Mutating a helical minibinder against a Dabb family protein

The starting design is a 91-residue helical minibinder that rests its third and fourth helices against the β-sheet of its target, a Dabb family protein (possibly one domain of it) from an unclassified Aureispira.

Target sequence: MGCKLEKMLRHIVLFKIFDPEHNIPKAMAFFYTLPEIEEVQHFSLQQDQDSILLYTEFESKAALKIYLEHDIHTEVKRNTERLIEEKKIFDF

Starting design: SEIEEIIELLKKLGFSDETIEKVEKFLKKFEEYEEEAKSSGENEEIKEEAKRFAFKIVKMVLDKPKNEEQEEIAPELFLLLFEFVEKILKQ

In silico complex, binder last:
Amino acid sequence: MGCKLEKMLRHIVLFKIFDPEHNIPKAMAFFYTLPEIEEVQHFSLQQDQDSILLYTEFESKAALKIYLEHDIHTEVKRNTERLIEEKKIFDF
Amino acid sequence: SEIEEIIELLKKLGFSDETIEKVEKFLKKFEEYEEEAKSSGENEEIKEEAKRFAFKIVKMVLDKPKNEEQEEIAPELFLLLFEFVEKILKQ
Repeated sequence: MGCKLEKMLRHIVLFKIFDPEHNIPKAMAFFYTLPEIEEVQHFSLQQDQDSILLYTEFESKAALKIYLEHDIHTEVKRNTERLIEEKKIFDF
Repeated sequence: SEIEEIIELLKKLGFSDETIEKVEKFLKKFEEYEEEAKSSGENEEIKEEAKRFAFKIVKMVLDKPKNEEQEEIAPELFLLLFEFVEKILKQ
């Protein structure tokens, strides 16, 4: 019943993936390296037939900024951007 | 109630009564789990189901054509939805 991290900043991204049968597994493999980033307090990936939902939580906007600029995040983006048909971001 | 607010936003987005009833049923299922988890402990299967359900709603809303007023409703809906689901995930 303990306190579950209140006031977390949620960063949620929905990716629609080109050629999803072949590319979702590739993108998922890269996305699974993101929780190595210290600032990530909660991490979840969900997929369906053509999309990936990336759910992350951070302690603050500053922590989110560090995550977005982190070398791991940059490497993931470089390797996945051509696989992504569309993405939508929700921060709240 | 949070469930009622979520349902009203889905109506404003133009979803059918059938779809809305399915969403309401699932939200009430998770609300019942929240009450049970306070005494019985957490259930990882239900938490994973809540995440998949939240994903389905987000995708359903994003895939639906929306006018300008409806485009502003989607973020409000997502805020309420994820606040609701967060309570489930924290059990």

On binder helix 3, K51 lies against target Q46, and F55 sits among target L14, Q46, Q47, D48, S51 and L53. Binder K59 forms salt bridges with D48 and D50 in a target loop, while binder L62 covers target L14 and F90. On helix 4, binder F78 meets target F90, binder L79 meets target F92, and binder F82 lies over target I12, Y55 and F92. Binder E86 is close to the similarly charged target E57.

Nothing here is measured: all structures and effects on binding come from a model's predictions. Each candidate carries mutations in the binder and is compared with the parent sequence, the best design up to that point.

1. The predicted grip of the K47R+L79S+V85I+Q91F variant on the target tightens. Only binder position 79 reaches the target, where leucine lay against F92 and the smaller, polar serine just grazes K7 and F92. Binder F82 trades target I12 for R10, and binder F55 loses target L14 and S51. These contacts do not explain the gain, and no single mutation can be credited. All four enter the parent sequence.

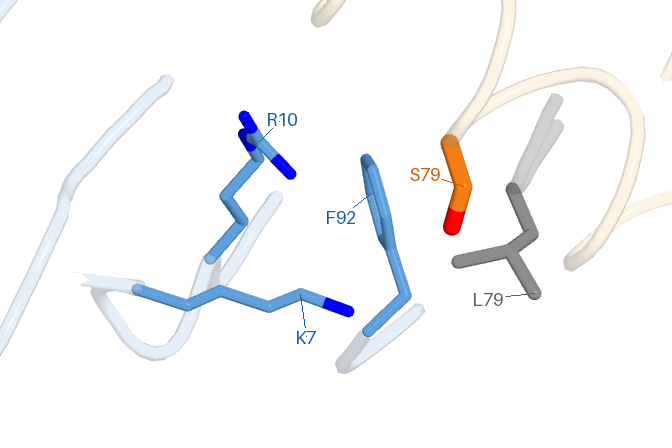
L79S beside target K7, R10 and F92, with the old side chain in gray, the new one in orange and target residues in blue. Dashes in these pictures mark polar contacts in a single prediction; the text follows the consensus of the predictions, so the two can differ.

2. The predicted consequence of R52Q+P75W is weakened binding. Binder R52 rests on target Q46, whereas glutamine only brushes Q46 and Q47. Tryptophan extends binder position 75 from target F90 to D91 and F92, and binder D63 gains a salt bridge with target K88. A larger footprint is thus no guarantee of a better design. Either mutation could be responsible, and neither is kept.

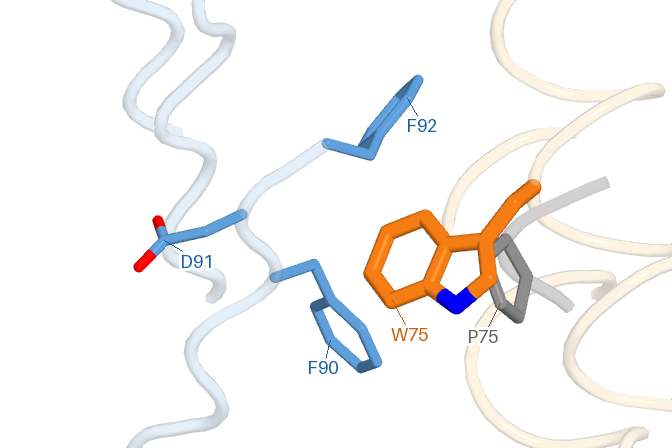
P75W with target F90, D91 and F92.

3. In the F55A variant, the modelled bond with the target is far weaker than in the parent sequence. The phenylalanine on binder helix 3 lies against target Q46, Q47, D48 and L53; with alanine, the binder cannot be placed reliably at all. The broad ring probably anchors the helix by covering a surface that a methyl group cannot. F55 stays.

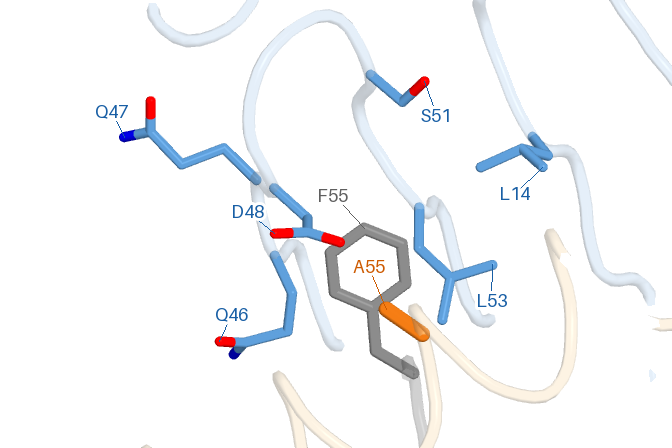
F55A with target L14, Q46, Q47, D48, S51 and L53.

4. The E83D variant is expected to grip the target more tightly. Glutamate at this helix 4 position only skims target R10, but aspartate forms salt bridges with both K7 and R10. The charge is the same and the side chain is one methylene shorter, which seems to position the carboxylate better for this basic patch. D83 joins the parent sequence.

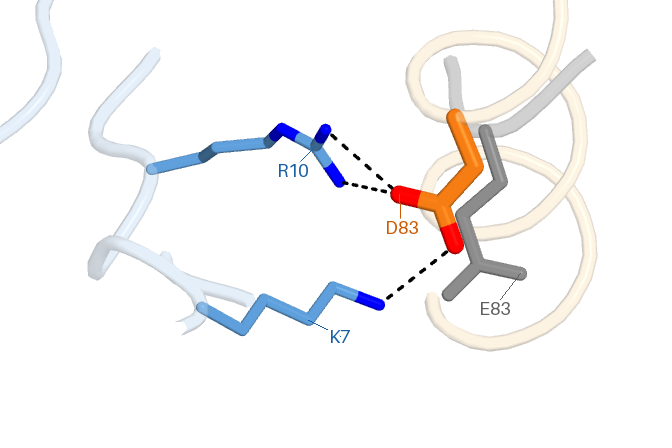
E83D with target K7 and R10.

5. The computed consequence of P75K is weakened binding. Binder P75 sits against target F90, and lysine reaches F92 as well, but binder K59 stops lying against target D48. As in candidate 2, a longer side chain here touches more without helping. Compact, rigid proline may suit the local shape of helix 4 better, so the parent's residue remaining is chemically plausible.

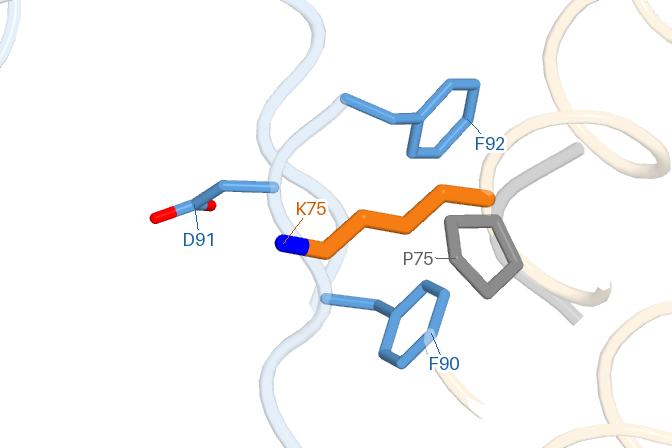
P75K with target F90, D91 and F92.

6. In the K51E+R52K variant, the predicted bond with the target is about as strong as in the parent sequence. Binder position 51 exchanges its contact with target Q46 for hydrogen bonds to H42 and S44, while binder K52 settles against Q46, which arginine only grazed. This polar edge appears to accept more than one arrangement, even with a charge reversed. The parent is unchanged.

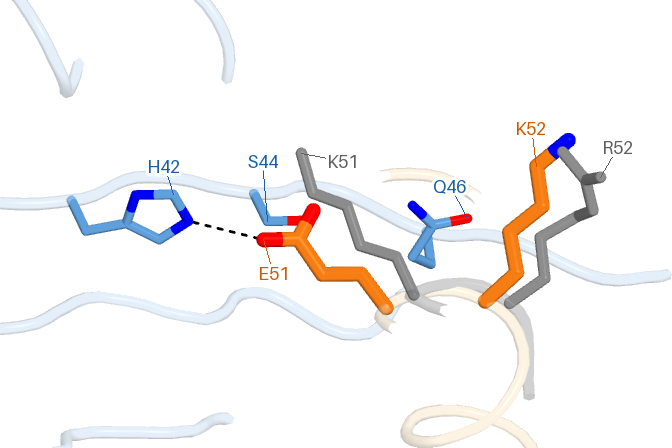
K51E+R52K with target H42, S44 and Q46.

7. With F55A, now in the parent that carries D83, the modelled grip on the target loosens greatly. The ring contacts target Q46, Q47, D48, S51 and L53, of which alanine keeps only L53. Binder K59 also loses its salt bridge with target D50, although binder F82 picks up target I12. The added salt bridges on helix 4 apparently cannot make up for the ring, and the mutation is dropped.

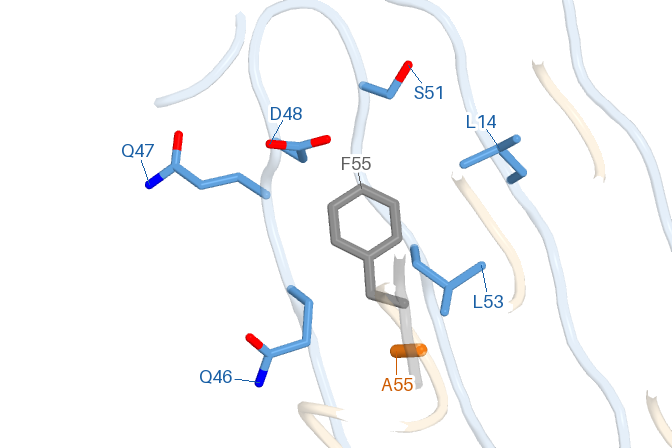
F55A among target L14, Q46, Q47, D48, S51 and L53.

8. The expected consequence of K59L is greatly weakened binding. This helix 3 lysine lies along target L14 and D48, forms salt bridges with D48 and D50, and hydrogen-bonds to S51. Leucine keeps the packing but none of the polar bonds, and binder L62 loses its backbone hydrogen bond to target K88. The acidic loop seems to need a positive partner that a hydrocarbon side chain cannot supply. K59 is retained.

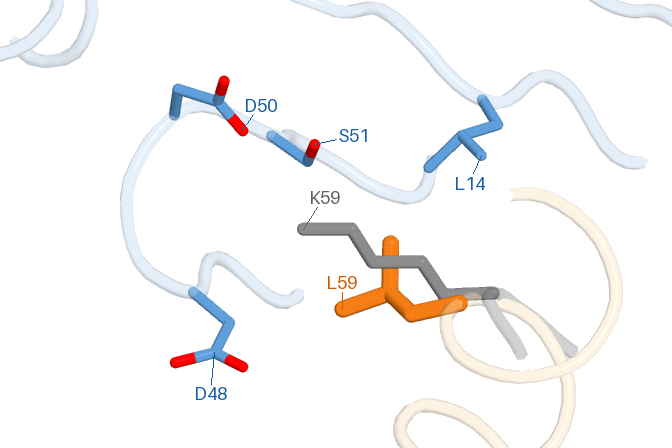
K59L with target L14, D48, D50 and S51.

9. In the K28R+E32K+F82Y+E86A variant, the computed bond with the target is weaker than in the parent sequence. Binder positions 28 and 32, on helix 2, make no lasting contact before or after. Binder F82 covers target R10, Y55 and F92, whereas tyrosine lies on F90 and F92. Binder A86 gives up glutamate's salt bridge with target R10 and sits against R10, Y55 and F92. Binder P75 and F78 also lose target F90, suggesting that helix 4 slides along the sheet. The cause cannot be isolated, and none of the four is kept.

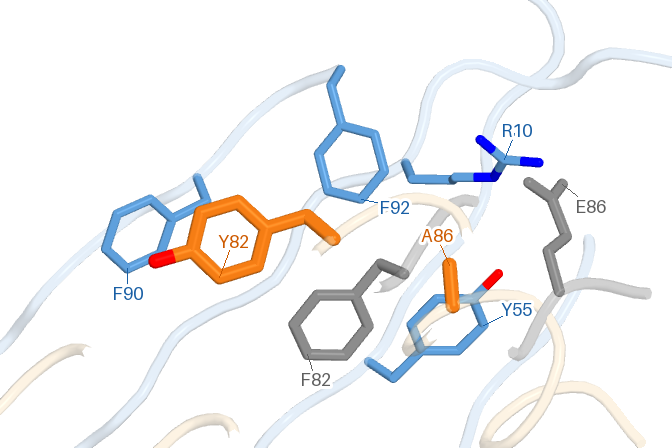
F82Y+E86A with target R10, Y55, F90 and F92, the old binder laid onto the new pose.

10. The predicted grip of the R52S+F78W+F82Q+D83Q variant loosens drastically. No dependable placement emerges, so only the old contacts offer clues. Binder R52 merely grazes target Q46, but binder F78 and F82 together cover target R10, Y55, F90 and F92, and binder D83 pairs with target K7 and R10. Enlarging one ring, removing the other and neutralizing the acid may be too much for helix 4. The set is discarded.

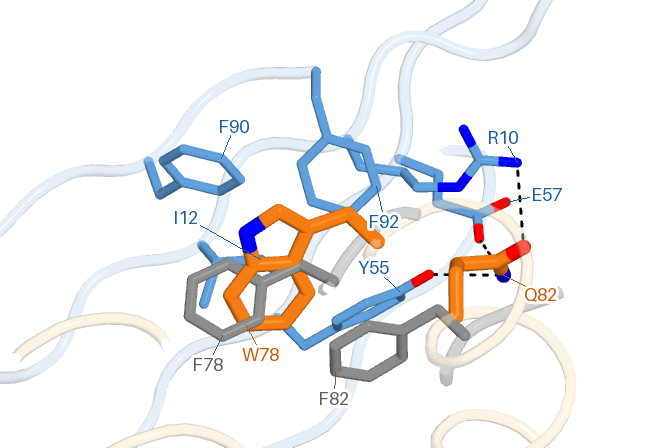
F82Q and F78W with target R10, I12, Y55, E57, F90 and F92.

11. The modelled consequence of F55Y is greatly weakened binding. Tyrosine keeps phenylalanine's contacts with target Q46, Q47, D48 and L53 and adds a hydrogen bond to D48, but loses S51. Such a small change in contacts does not account for so large a drop. Perhaps the hydroxyl crowds the site or is costly to strip of water. Together with the alanine results, this suggests that both the size and the nonpolar character of the ring matter. F55 remains.

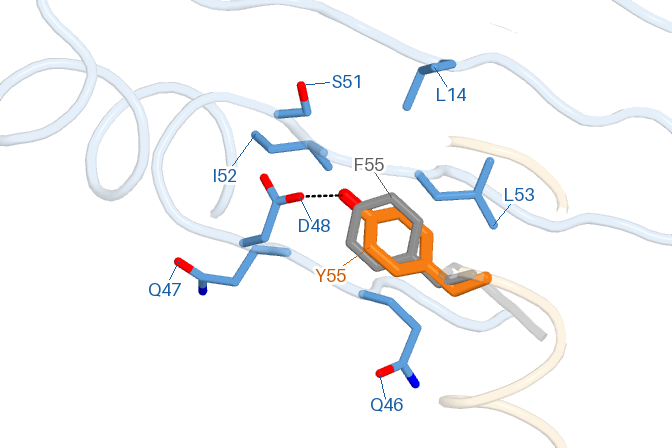
F55Y with target L14, Q46, Q47, D48, S51, I52 and L53.

12. In the E48Q+L62A variant, the predicted bond with the target is stronger than in the parent sequence. Binder position 48 brushes target Q46 with either side chain. Binder L62 lies against target L14 and K88; alanine meets F90 instead and keeps the backbone hydrogen bond to K88, while binder P75 loses target F90. The smaller residue may let helix 3 seat more comfortably, or removing a negative charge may help near an acidic loop. The two effects cannot be separated, and both mutations are carried forward.

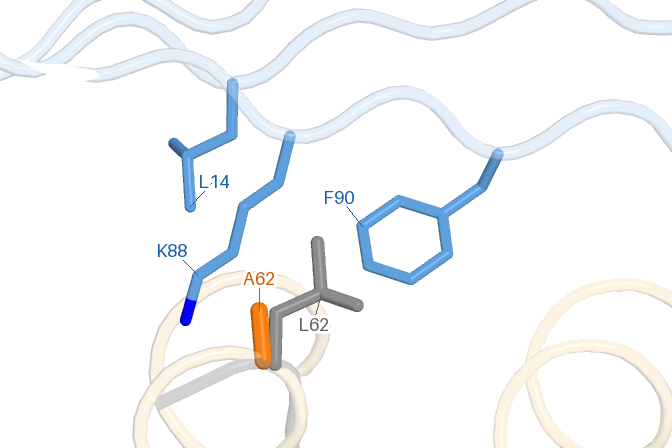
L62A with target L14, K88 and F90.

13. The computed grip of the E86L+L89S variant on the target loosens. Binder E86 forms a salt bridge with target R10 despite lying near E57. Leucine removes both the attraction and the repulsion, and only skims target R10, Y55 and E57. Binder position 89 has no stable contact either way, and binder S79 gains a backbone hydrogen bond to target R10. The lost salt bridge is a plausible cause, as in candidate 9, but E86 changes alone in neither. The parent stands.

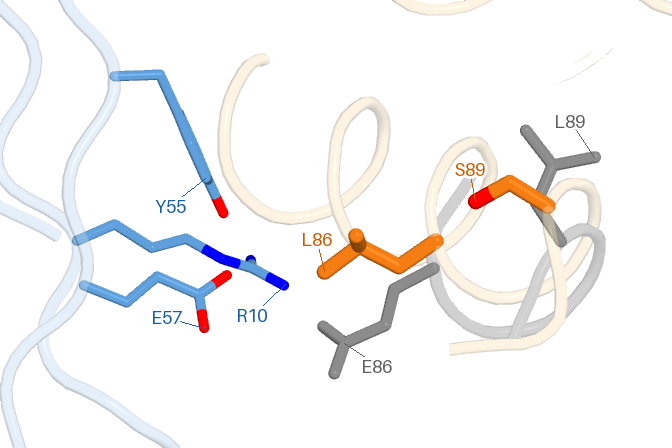
E86L+L89S with target R10, Y55 and E57.

14. The expected consequence of I46V is preserved binding. Neither isoleucine nor valine at this position on binder helix 3 makes a lasting contact with the target. Trimming one carbon away from the interface seems to matter little, and the parent keeps I46.

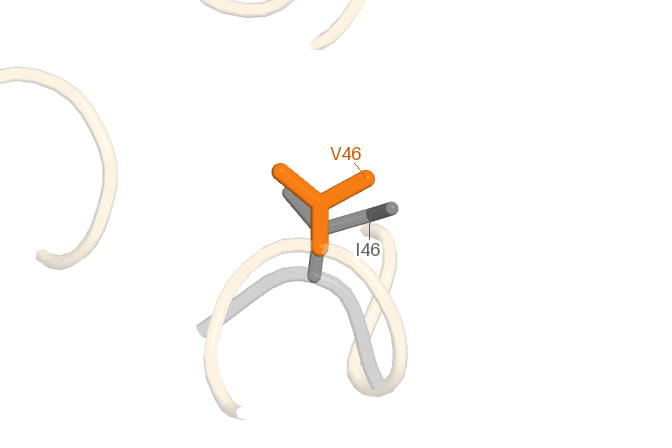
I46V, with no target residue close enough to be drawn.

15. In the F55K+V58M+S79Y+F82Y variant, the modelled bond with the target is far weaker than in the parent sequence. The complex has no trustworthy arrangement. In the parent, binder V58 touches target I12, binder S79 hydrogen-bonds to target K7, and binder F55 and F82 spread across the sheet. Replacing F55 with a flexible, charged residue is a likely contributor given the earlier results there, though all four sites are at the interface. None of the mutations is adopted.

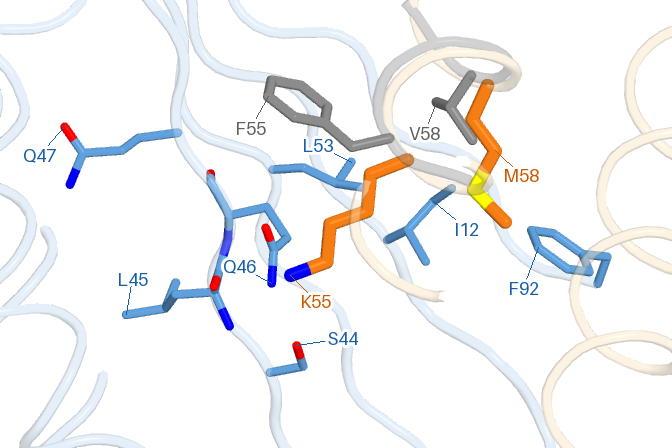
F55K and V58M with target I12, S44, L45, Q46, Q47, L53 and F92, the variant laid onto the earlier design's pose.

16. The predicted grip of the E4N+K51D+F55A+F91N variant loosens. Binder positions 4 and 91 stay clear of the target, and binder D51 meets target Q46 as lysine did. Binder A55 retains only target Q46 and L53, and binder K59 loses its salt bridge with target D48. Binder K56 now pairs with that aspartate, and binder R47 hydrogen-bonds to target H42. These new bonds may explain why the drop is milder than with F55A alone, although the parent also differs. The set is not kept.

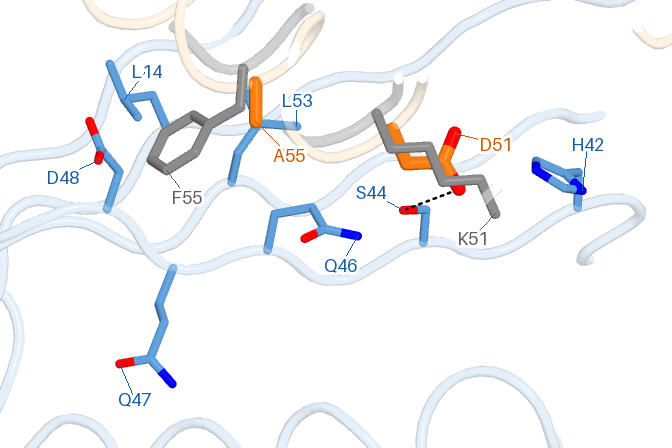
F55A and K51D with target L14, H42, S44, Q46, Q47, D48 and L53.

17. The computed consequence of D63A is preserved binding. The aspartate on binder helix 3 only grazes target L14 and K88, alanine still brushes K88, and binder S79 comes to rest against target F92. With no salt bridge in this parent, the charge apparently contributes little. The parent sequence stays as it is.

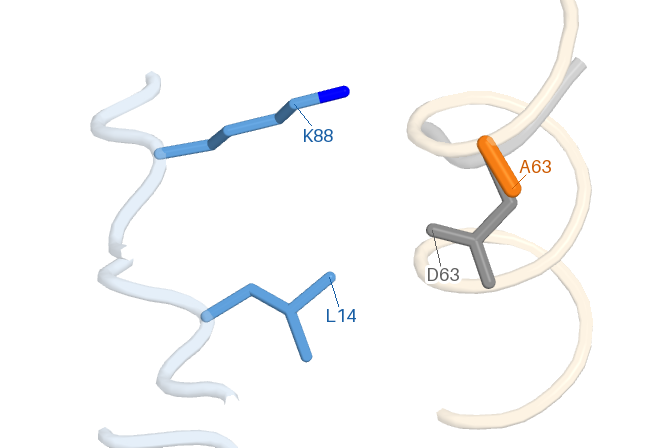
D63A with target L14 and K88.

The best design overall is candidate 12, which carries K47R+E48Q+L62A+L79S+E83D+V85I+Q91F. It is predicted to bind far better than the starting design, and its interface is modelled with confidence.

Final design: SEIEEIIELLKKLGFSDETIEKVEKFLKKFEEYEEEAKSSGENEEIRQEAKRFAFKIVKMVADKPKNEEQEEIAPELFSLLFDFIEKILKF

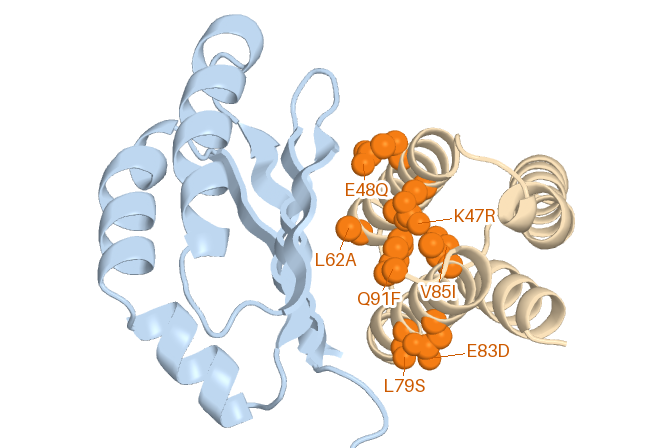
The whole final complex, with the target in pale blue, the binder in pale orange and side chains that differ from the start as orange spheres.

For this target, the predictions favor nonpolar rings across the sheet, flanked by matched charges. The clearest preferences on helix 3 are phenylalanine at binder position 55, against target Q46, Q47, D48, S51 and L53, and lysine at binder position 59, facing target D48, D50 and S51. Nearby, binder V58 meets target I12, and binder A62 lies against target F90 while hydrogen-bonding through the backbone to K88.

On helix 4, the clearest preference is aspartate at binder position 83, paired with target K7 and R10. The favored design also has binder F78 and F82 over target R10, Y55, F90 and F92, binder S79 bonded to target K7, and binder E86 paired with target R10. Support for these residues, as for V58 and A62, comes only from combined mutations.

The predictions argue against shrinking F55 or giving it a hydroxyl, removing the charge of K59, putting long side chains in place of P75, and rebuilding the contact face of helix 4 all at once. Binder positions 46, 51, 52 and 63 appear more tolerant. Extra contacts alone are a poor guide, and the modelled interface does best when its rings and salt bridges stay in place together.